# Antibody recognition of a Sneathia colicin D immunity protein domain

The target is a colicin D immunity protein domain-containing protein from Sneathia.

Target sequence, possibly a single domain: MKFIDYINKIKKHLSNPNKTCDEYFKFYMEIDSNYPSKNLSYDEEYFVDDIREVTEYTEYWNKTKHFKKLDEELKKVLAKYGY

Starting Fv, with heavy (HC) and light (LC) chains each numbered sequentially: VH: QVQLVQSGAEVKKPGSSVKVSCKASGGIISYLRISWVRQAPGQGLEWMGWIFAMFGRINYAQKFQGRVIITADESSNTAYMELNSLKSEDTAVYYCAKMPRSYDVKLDEDEEYDSDIWGQGTMVTVSS VL: DIVLTQTPLSLPVSLGDQASISCRSSQSLQLSNGETLLHWYLQKPGQSPKLLIYKVSNRASGVPDRFSGSGSGTDFTLKISRVEAEDLGVYFCSQKGRRFTYTFGAGTKLELK

Co-folded model of the target and the binder:
Amino acid sequence: MKFIDYINKIKKHLSNPNKTCDEYFKFYMEIDSNYPSKNLSYDEEYFVDDIREVTEYTEYWNKTKHFKKLDEELKKVLAKYGY
Amino acid sequence: QVQLVQSGAEVKKPGSSVKVSCKASGGIISYLRISWVRQAPGQGLEWMGWIFAMFGRINYAQKFQGRVIITADESSNTAYMELNSLKSEDTAVYYCAKMPRSYDVKLDEDEEYDSDIWGQGTMVTVSS
Amino acid sequence: DIVLTQTPLSLPVSLGDQASISCRSSQSLQLSNGETLLHWYLQKPGQSPKLLIYKVSNRASGVPDRFSGSGSGTDFTLKISRVEAEDLGVYFCSQKGRRFTYTFGAGTKLELK
């Protein structure tokens, strides 16, 4: 996945205020499975790492799924890097 | 609170292999990015690689690519590091560790895994 | 391929002394957002390493305020204002790299004269 497609996919997800549980699950599974890894700048690689720390967190607590809170954390990571 | 407990010390001959175990308690090993770090006697720390078993992801340090195999077994809640083709310079204490986060994610009040967690270390001695 | 160079490698002290440990990176560690993922660990005798300072200057939980970190770009310093016996051990600077990789300095042994 190209870096710009990754950003746009995250932004598109965040722009929808009324997501179903299936839409949340599909998005987070897709982003966890598909992230840019080639031709990234130094800062872009750290951005991807930070997004991955958010998205990898979804199953960390075994059954705690706080998709709306995860969306808030994604917004914070975007803002941290100026996206 | 998550703890990492490693297997006991091993003595090996050159050319053989070693497999060190790292068992988690108070947490689920597959939900952690587990790094392996070694320390030769009187020397510094050397990162070897990590596994994040829930997503089937592994990253090896280039120096160890082709000699190290990092795995996890969810049923035993245990991660493993296997180092092949041992040499005398592989004599070291081997640690498993969960490294500190670069981004502080707080989802709710029961977030317990914000700090580094280290196993007690496993001495591996390679001698003829 | 970042190299962290620590000086000194051995630092003999008396209790109550001020101690200063340097870590130099082969290239700048600063991100464009100002963040720098340079950490310090303490390994006490017979123990595993433990995080002491994160992101240059932030003390980890339970770390006394006699420990301070500073620096930017390529040059970083750990200071201990008044060395106590429990501070003896090996100090490592560390850098969190891309894709959750790690680099460590060779260590500085803080030991009694």
């Amino acid at each position: 996945m190209k870096f710009i497609d990754y950003i746009n996919k995250i932004k598109k997800h965040l722009s929808n205020p009324n997501k179903t549980c299936d839409e949340y699950f599909k998005f987070y599974m897709e982003i966890d499975s598909n992230y840019p890894s080639k031709n990234l700048s130094y800062d872009e690689e750290y951005f991807v790492d930070d997004i991955r720390e958010v998205t990898e967190y979804t199953e960390y607590w075994n059954k705690t799924k706080h998709f709306k809170k995860l969306d808030e954390e994604l917004k914070k990571v975007l803002a941290k890097y100026g996206y | 609170q998550v703890q990492l407990v490693q297997s006991g010390a091993e003595v090996k001959k050159p050319g053989s292999s070693v497999k060190v175990s790292c068992k988690a308690s108070g947490g689920i090993i597959s939900y952690l990015r587990i790094s392996w770090v070694r320390q030769a006697p009187g020397q510094g720390l050397e990162w070897m690689g990590w596994i994040f078993a829930m997503f089937g992801r592994i990253n090896y340090a280039q120096k160890f690519q082709g000699r190290v195999i990092i795995t996890a077994d969810e049923s035993s809640n245990t991660a493993y590091m296997e180092l092949n083709s041992l040499k005398s310079e592989d004599t070291a204490v081997y640690y498993c560790a969960k490294m500190p986060r670069s981004y502080d994610v707080k989802l709710d009040e029961d977030e317990e895994y914000d700090s580094d967690i280290w196993g007690q270390g496993t001495m591996v001695t390679v001698s003829s | 391929d970042i190299v962290l160079t620590q000086t000194p490698l051995s630092l003999p002290v008396s209790l109550g002394d001020q101690a200063s440990i340097s870590c130099r990176s082969s290239q700048s560690l600063q991100l464009s957002n100002g963040e720098t993922l340079l950490h310090w660990y303490l390994q006490k005798p017979g123990q595993s390493p433990k995080l002491l300072i994160y992101k240059v200057s932030n003390r980890a939980s339970g770390v006394p305020d006699r420990f301070s970190g500073s620096g930017s770009g390529t040059d970083f310093t750990l200071k201990i204002s008044r060395v106590e016996a429990e501070d003896l051990g090996v100090y490592f600077c560390s850098q969190k790299g891309r894709r959750f990789t790690y680099t460590f300095g060779a260590g500085t042994k803080l030991e009694l004269k």

All structures and binding effects described here were computed, and none has been tested experimentally.

## Round 1: HC Y31D and LC R98P

HC Y31, in CDR-H1, rested against target E59. LC R98, in CDR-L3, lay against target Y42, E45 and Y46 and formed a salt bridge with E45.

The pair ranked better than the starting design and became the incumbent. HC D31 made no lasting contact, while LC P98 still packed against E45 and Y46. Elsewhere, HC L107 reached target Y60 and the LC L29 backbone hydrogen-bonded to Y42. Proline may have stiffened the loop in a useful shape, although the gain could not be assigned to either substitution.

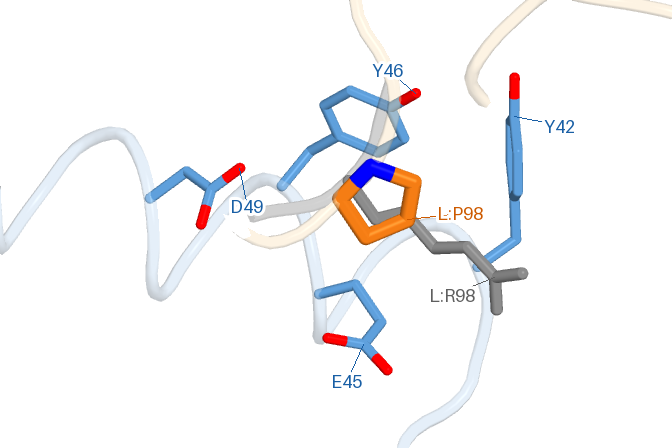
LC R98P beside target Y42, E45, Y46 and D49, with the old side chain gray, the new one orange and target residues blue. These views use one predicted model apiece and draw its polar contacts as dashes; the text goes by what most predictions agree on, which may be fewer bonds.

## Round 2: HC S102G and LC S28A

HC S102, in CDR-H3, hydrogen-bonded to target D50 and E53, while LC S28 only grazed Y42.

The ranking hardly moved, and the incumbent stayed. HC G102 lost those bonds but made a backbone hydrogen bond to target K80, and LC A28 remained peripheral. The serine hydroxyl appeared dispensable, perhaps because the new bond compensated.

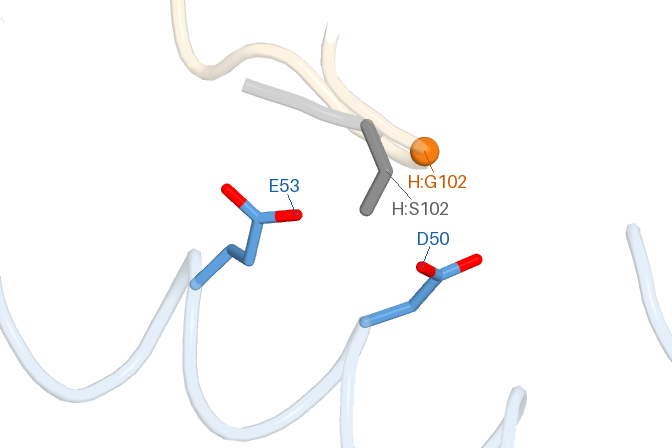
HC S102G with target D50 and E53.

## Round 3: LC L31I and LC K96R

LC L31, in CDR-L1, packed against target Y42, D43 and Y46. LC K96 formed a salt bridge with D49 and a backbone hydrogen bond to Y46.

Predicted binding was essentially unchanged, so neither was kept. LC I31 still covered both tyrosines, and LC R96 preserved the lysine's interactions while adding some packing. Each probably supplied the same chemistry as its predecessor.

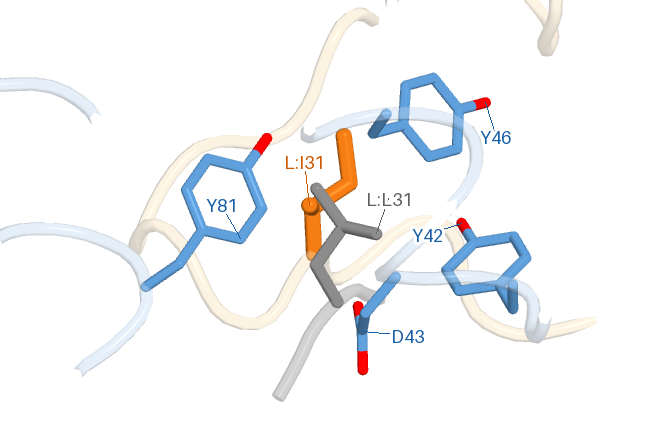
LC L31I among target Y42, D43, Y46 and Y81.

## Round 4: HC R57E and LC G97V

HC R57, in CDR-H2, formed salt bridges with target D32 and E56 and packed against Y35, but sat near the positive R52. LC G97 lightly touched target Y46 and D49.

This design ranked level with the incumbent, which was retained. HC E57 formed a salt bridge with R52 and a hydrogen bond to Y35, but now faced the negative D32. LC V97 added little. On this patch of mixed charge, the reversal apparently exchanged one set of attractions and repulsions for another.

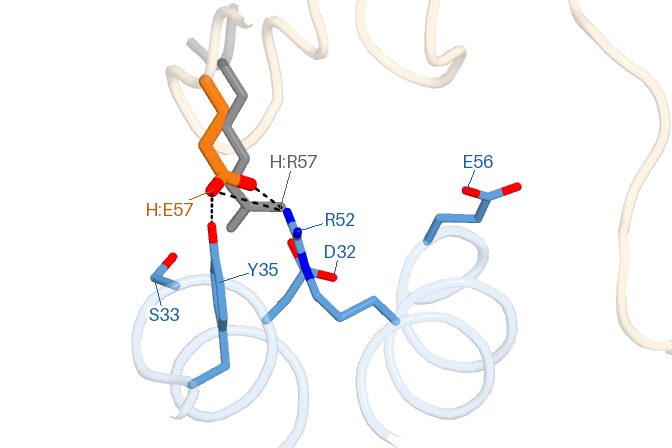
HC R57E with target D32, S33, Y35, R52 and E56.

## Round 5: HC F52P and HC L107F

HC F52 packed against target E56. HC L107 lay against Y57 and Y60, with a backbone hydrogen bond to K69.

The model found the variant about as likely to bind, and the incumbent stood. HC P52 nearly lost touch with E56, and HC F107 packed against Y57 and K69. New contacts from HC M54 to target Y57 and HC F55 to E59 may have offset the losses.

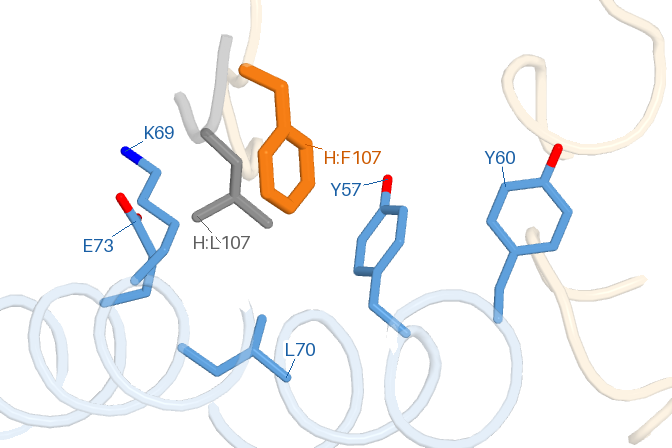
HC L107F near target Y57, Y60, K69, L70 and E73.

## Round 6: HC R101A and LC F100Y

HC R101, in CDR-H3, packed against target E53 and Y57 and hydrogen-bonded to the E53 backbone. LC F100, in CDR-L3, lay across target D49, R52 and E53.

The variant was predicted to bind more weakly and was dropped. HC A101 held no steady contact. LC Y100 hydrogen-bonded to E53 but no longer packed against D49 or R52. Both positions had given up coverage of the same target helix, so either could have been responsible.

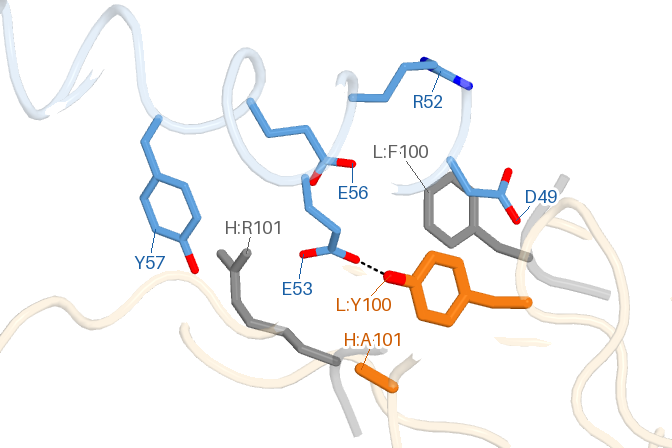
LC F100Y and HC R101A with target D49, R52, E53, E56 and Y57.

## Round 7: HC R57L and HC R101W

These substitutions replaced the arginine that paired with target D32 and E56 and the one that spanned E53 and Y57.

The design ranked far worse, leaving the incumbent in place. HC L57 merely packed against E56, and HC W101 engaged E53 but not Y57. Removing two positive charges from a largely acidic surface was a plausible cause. Unlike the glutamate of round 4, leucine offered no replacement salt bridge.

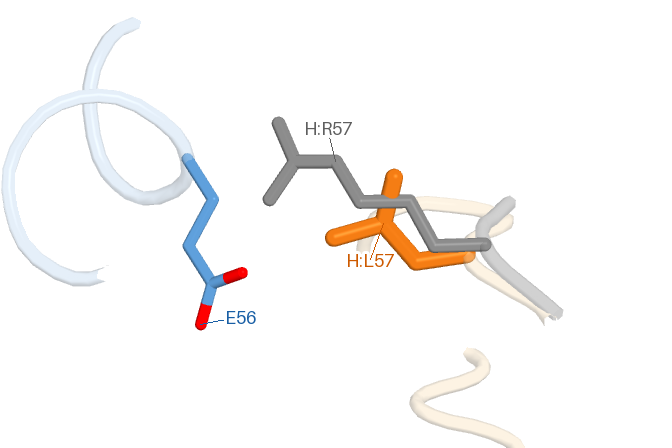
HC R57L beside target E56, with the old binder superimposed on the new pose.

## Round 8: HC D31E and HC R101L

HC D31 had no stable partner, whereas HC R101 lay against target E53 and Y57.

By the model, this pair was less likely to bind, and it was discarded. HC E31 brushed target Y57 and Y60, and HC L101 scarcely reached E53. Leucine's lack of arginine's length and polar tip seemed the likelier explanation.

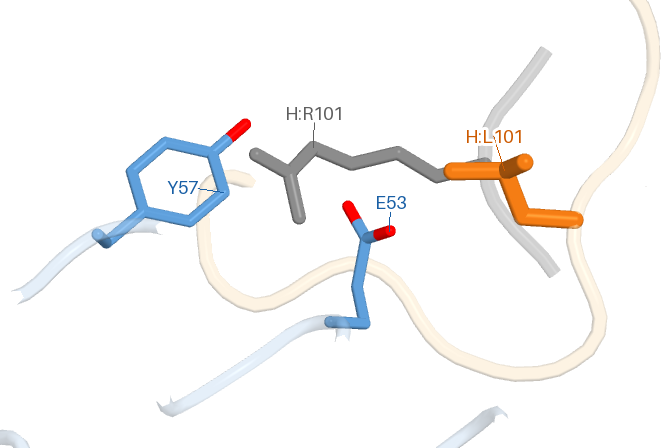
HC R101L with target E53 and Y57.

## Round 9: HC S102K and LC F100Y

HC S102 hydrogen-bonded to target D50 and E53, and LC F100 covered D49, R52 and E53.

Predicted binding was much weaker, and the incumbent remained. HC K102 kept only a backbone bond to E53, while LC Y100 hydrogen-bonded to E53 without the former packing. HC Y103 and V105 also lost contacts. Since glycine had been tolerated at HC 102, lysine may have been too bulky there, compounding any cost of the tyrosine.

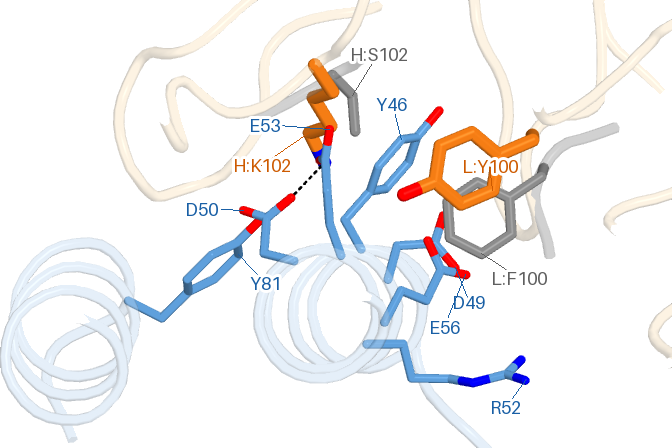
LC F100Y and HC S102K with target Y46, D49, D50, R52, E53, E56 and Y81.

## Round 10: LC G97K and LC F100Y

LC G97 only skimmed target Y46 and D49, close to where LC F100 packed against D49, R52 and E53.

The combination ranked worse and was set aside. LC K97 stayed marginal. LC Y100 hydrogen-bonded to E53 and the D49 backbone but again lost packing on D49 and R52, and LC R99 lost its salt bridge to target E45. The recurring pattern suggested that the hydroxyl pulled the ring from its seat, though F100Y was never tried alone.

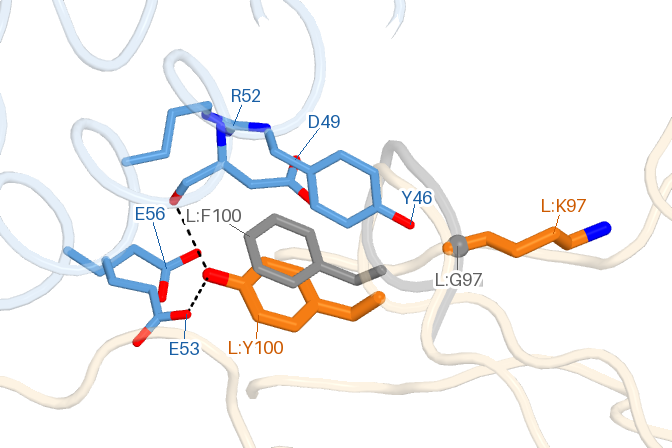
LC F100Y and LC G97K with target Y46, D49, R52, E53 and E56.

## Round 11: HC D104Y and LC L37H

HC D104, in CDR-H3, was just within reach of target E73. LC L37, in CDR-L1, packed against Y46.

Predicted to bind more tightly, this design became the incumbent. HC Y104 grazed target Y57, LC H37 still packed against Y46, and HC S102 lost its bond to D50. The contacts did not explain the gain, although removing an acid near E73 may have eased repulsion.

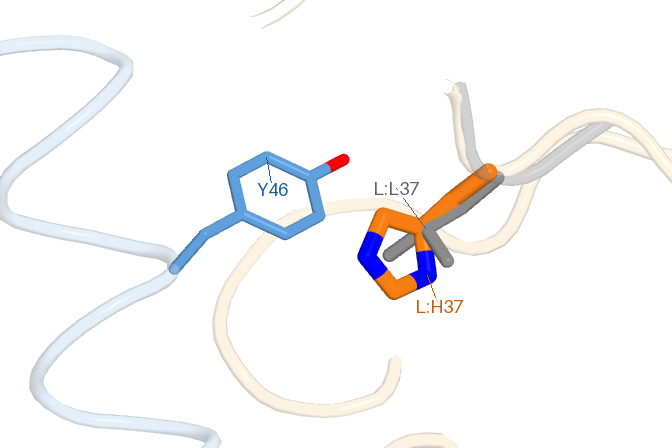
LC L37H against target Y46.

## Round 12: HC R101N and LC N33V

In the new incumbent, HC R101 also formed a salt bridge with target E53 and a hydrogen bond to Y57. LC N33 hydrogen-bonded to the backbone of target K80.

The variant was less likely to bind, by the model, and was not kept. HC N101 hydrogen-bonded to E53 but lost Y57, and HC S102 shifted its bonds from E53 to D50 and K80. LC V33 packed against K80 and Y81. A short polar residue apparently could not replace arginine's reach.

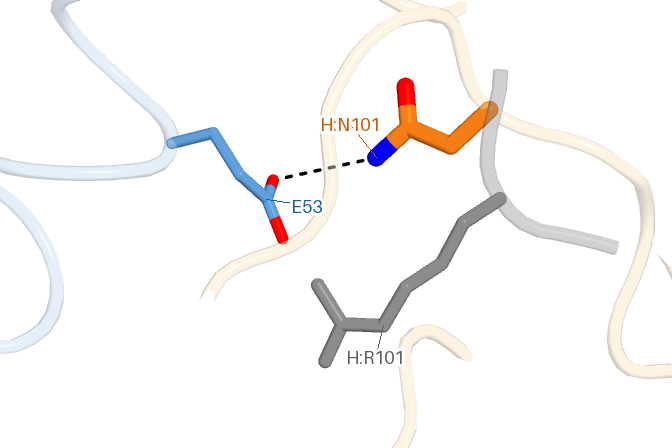
HC R101N beside target E53, with the old binder superimposed on the new pose.

## Round 13: HC R101Y and LC P98S

HC R101 bridged target E53 and Y57, and LC P98 rested on E45 and Y46.

The pair ranked far below the incumbent and was dropped. HC Y101 found no steady partner. LC S98 hydrogen-bonded to E45 but left Y46. Losing the arginine probably contributed, and a more flexible CDR-L3 may have added to the cost.

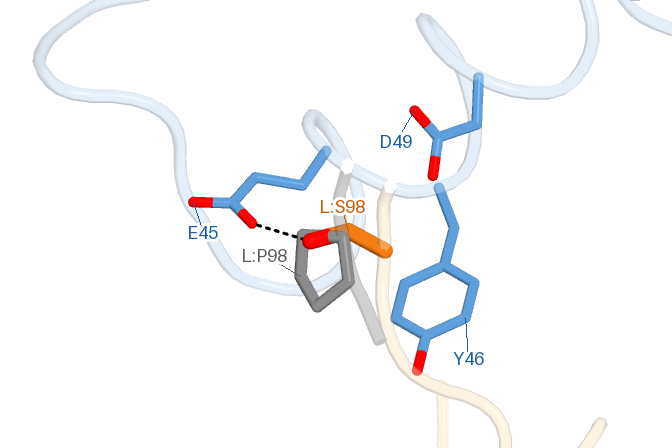
LC P98S with target E45, Y46 and D49.

## Round 14: LC S28G and LC F100I

LC S28 sat at the fringe of target Y42, while LC F100 spanned D49, R52 and E53.

Weaker binding was predicted, so the incumbent stayed. LC G28 remained peripheral, and LC I100 packed against D49 alone. Hydrophobicity by itself seemed insufficient at LC 100, where a flat ring had covered more of the helix.

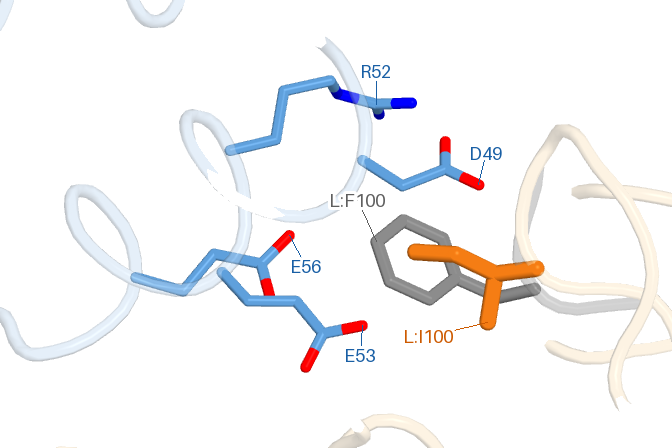
LC F100I with target D49, R52, E53 and E56.

## Round 15: HC K106R and LC Q30R

HC K106 made only glancing contact with target K69, as did LC Q30 with Y42.

The design ranked about the same and was not adopted. Both arginines stayed at the margins, where added length or charge apparently found no partner. HC R101 lost its salt bridge with E53, suggesting that its value did not rest on that bond alone.

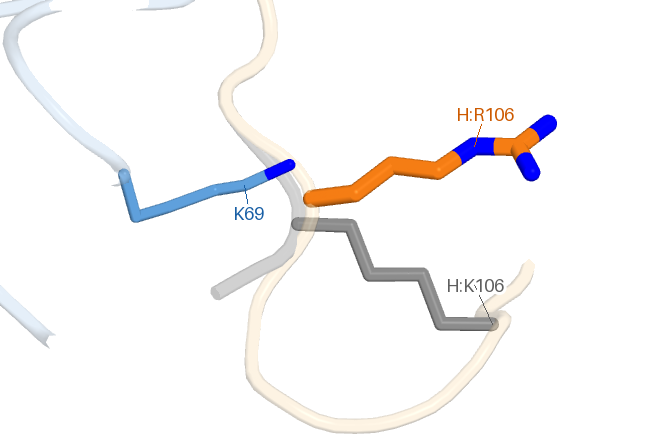
HC K106R near target K69.

## Round 16: HC Y104D and LC K96P

HC Y104, which grazed target Y57, reverted to aspartate. LC K96 had formed a salt bridge with target D49 and a backbone bond to Y46.

This variant ranked worse and was discarded. HC D104 made no steady contact, and LC P96 kept the backbone bond but lost the salt bridge. The result fitted a preference for positive charge at LC 96, where arginine had been tolerated, but the restored acid could equally have been responsible.

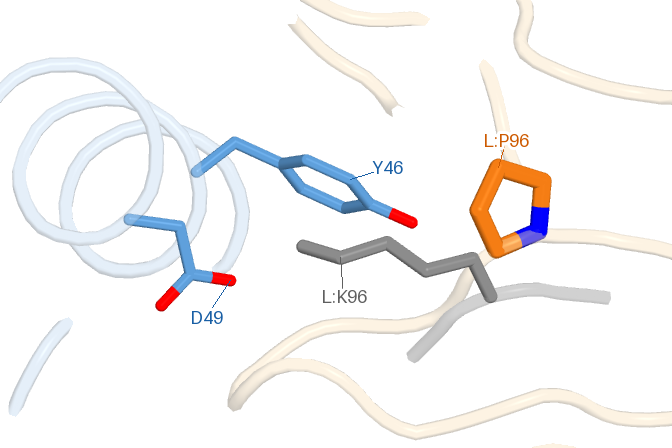
LC K96P with target Y46 and D49.

## Round 17: HC F55W and LC L31V

HC F55, in CDR-H2, packed against target D32, E56 and T58, and LC L31 against Y42, D43 and Y46.

The predicted change in binding was negligible, and the incumbent was retained. HC W55 additionally reached target M29 and W61, while LC V31 exchanged D43 for Y81. LC S32 lost its side-chain bond to D43, and such losses may have cancelled any benefit of the larger ring.

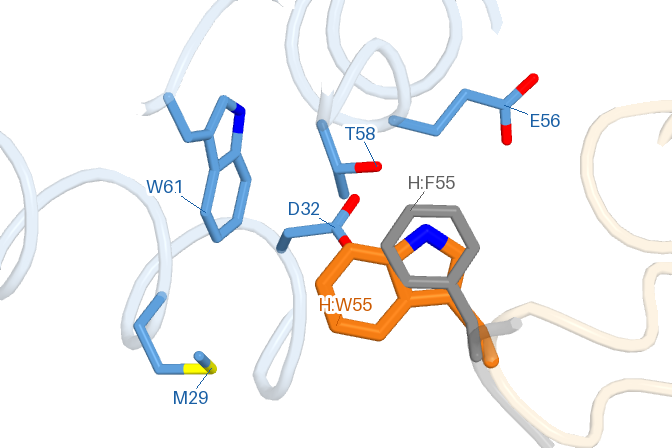
HC F55W with target M29, D32, E56, T58 and W61.

## The final design

The round 11 design was the best overall and ranked far better than the start, with a confidently predicted interface. It carried HC Y31D and D104Y together with LC L37H and R98P.

Final sequence: VH: QVQLVQSGAEVKKPGSSVKVSCKASGGIISDLRISWVRQAPGQGLEWMGWIFAMFGRINYAQKFQGRVIITADESSNTAYMELNSLKSEDTAVYYCAKMPRSYYVKLDEDEEYDSDIWGQGTMVTVSS VL: DIVLTQTPLSLPVSLGDQASISCRSSQSLQLSNGETHLHWYLQKPGQSPKLLIYKVSNRASGVPDRFSGSGSGTDFTLKISRVEAEDLGVYFCSQKGPRFTYTFGAGTKLELK

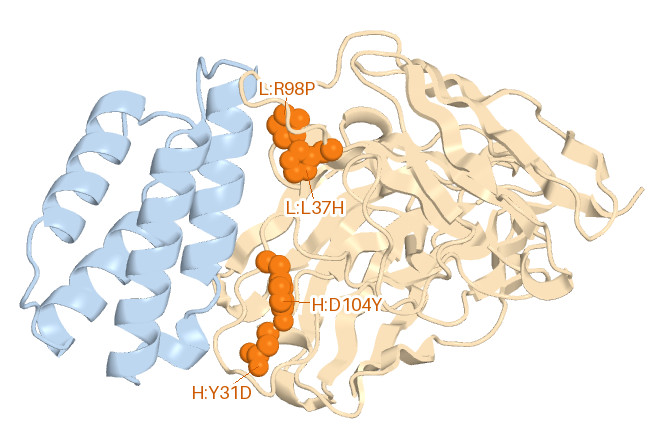
The final complex, with the target pale blue, the binder pale orange and side chains that differ from the start shown as orange spheres.

## What the target wants from a binder

The predictions favored arginine at HC 101, spanning target E53 and Y57, and phenylalanine at LC 100, lying across D49, R52 and E53. Every design that replaced either ranked worse, although each also carried a second substitution. Next to these, the model favored a small residue at HC 102 and lysine or arginine at LC 96, opposite D49. HC Y103 and V105, packed around target V54 and E73, and LC R99, paired with E45, also carried the interface but were never varied.

The surface around target Y42 and Y46 accepted leucine, isoleucine or valine at LC 31, and the best design placed LC H37 and P98 against Y46. The mixed charges around D32, R52 and E56 accommodated either arginine or glutamate at HC 57, with either phenylalanine or tryptophan nearby at HC 55.

The predictions argued against stripping positive charge from residues facing the acidic helix, crowding HC 102, or trading the packing of LC F100 for hydrogen bonds. More tentatively, they disfavored an acid at HC 104.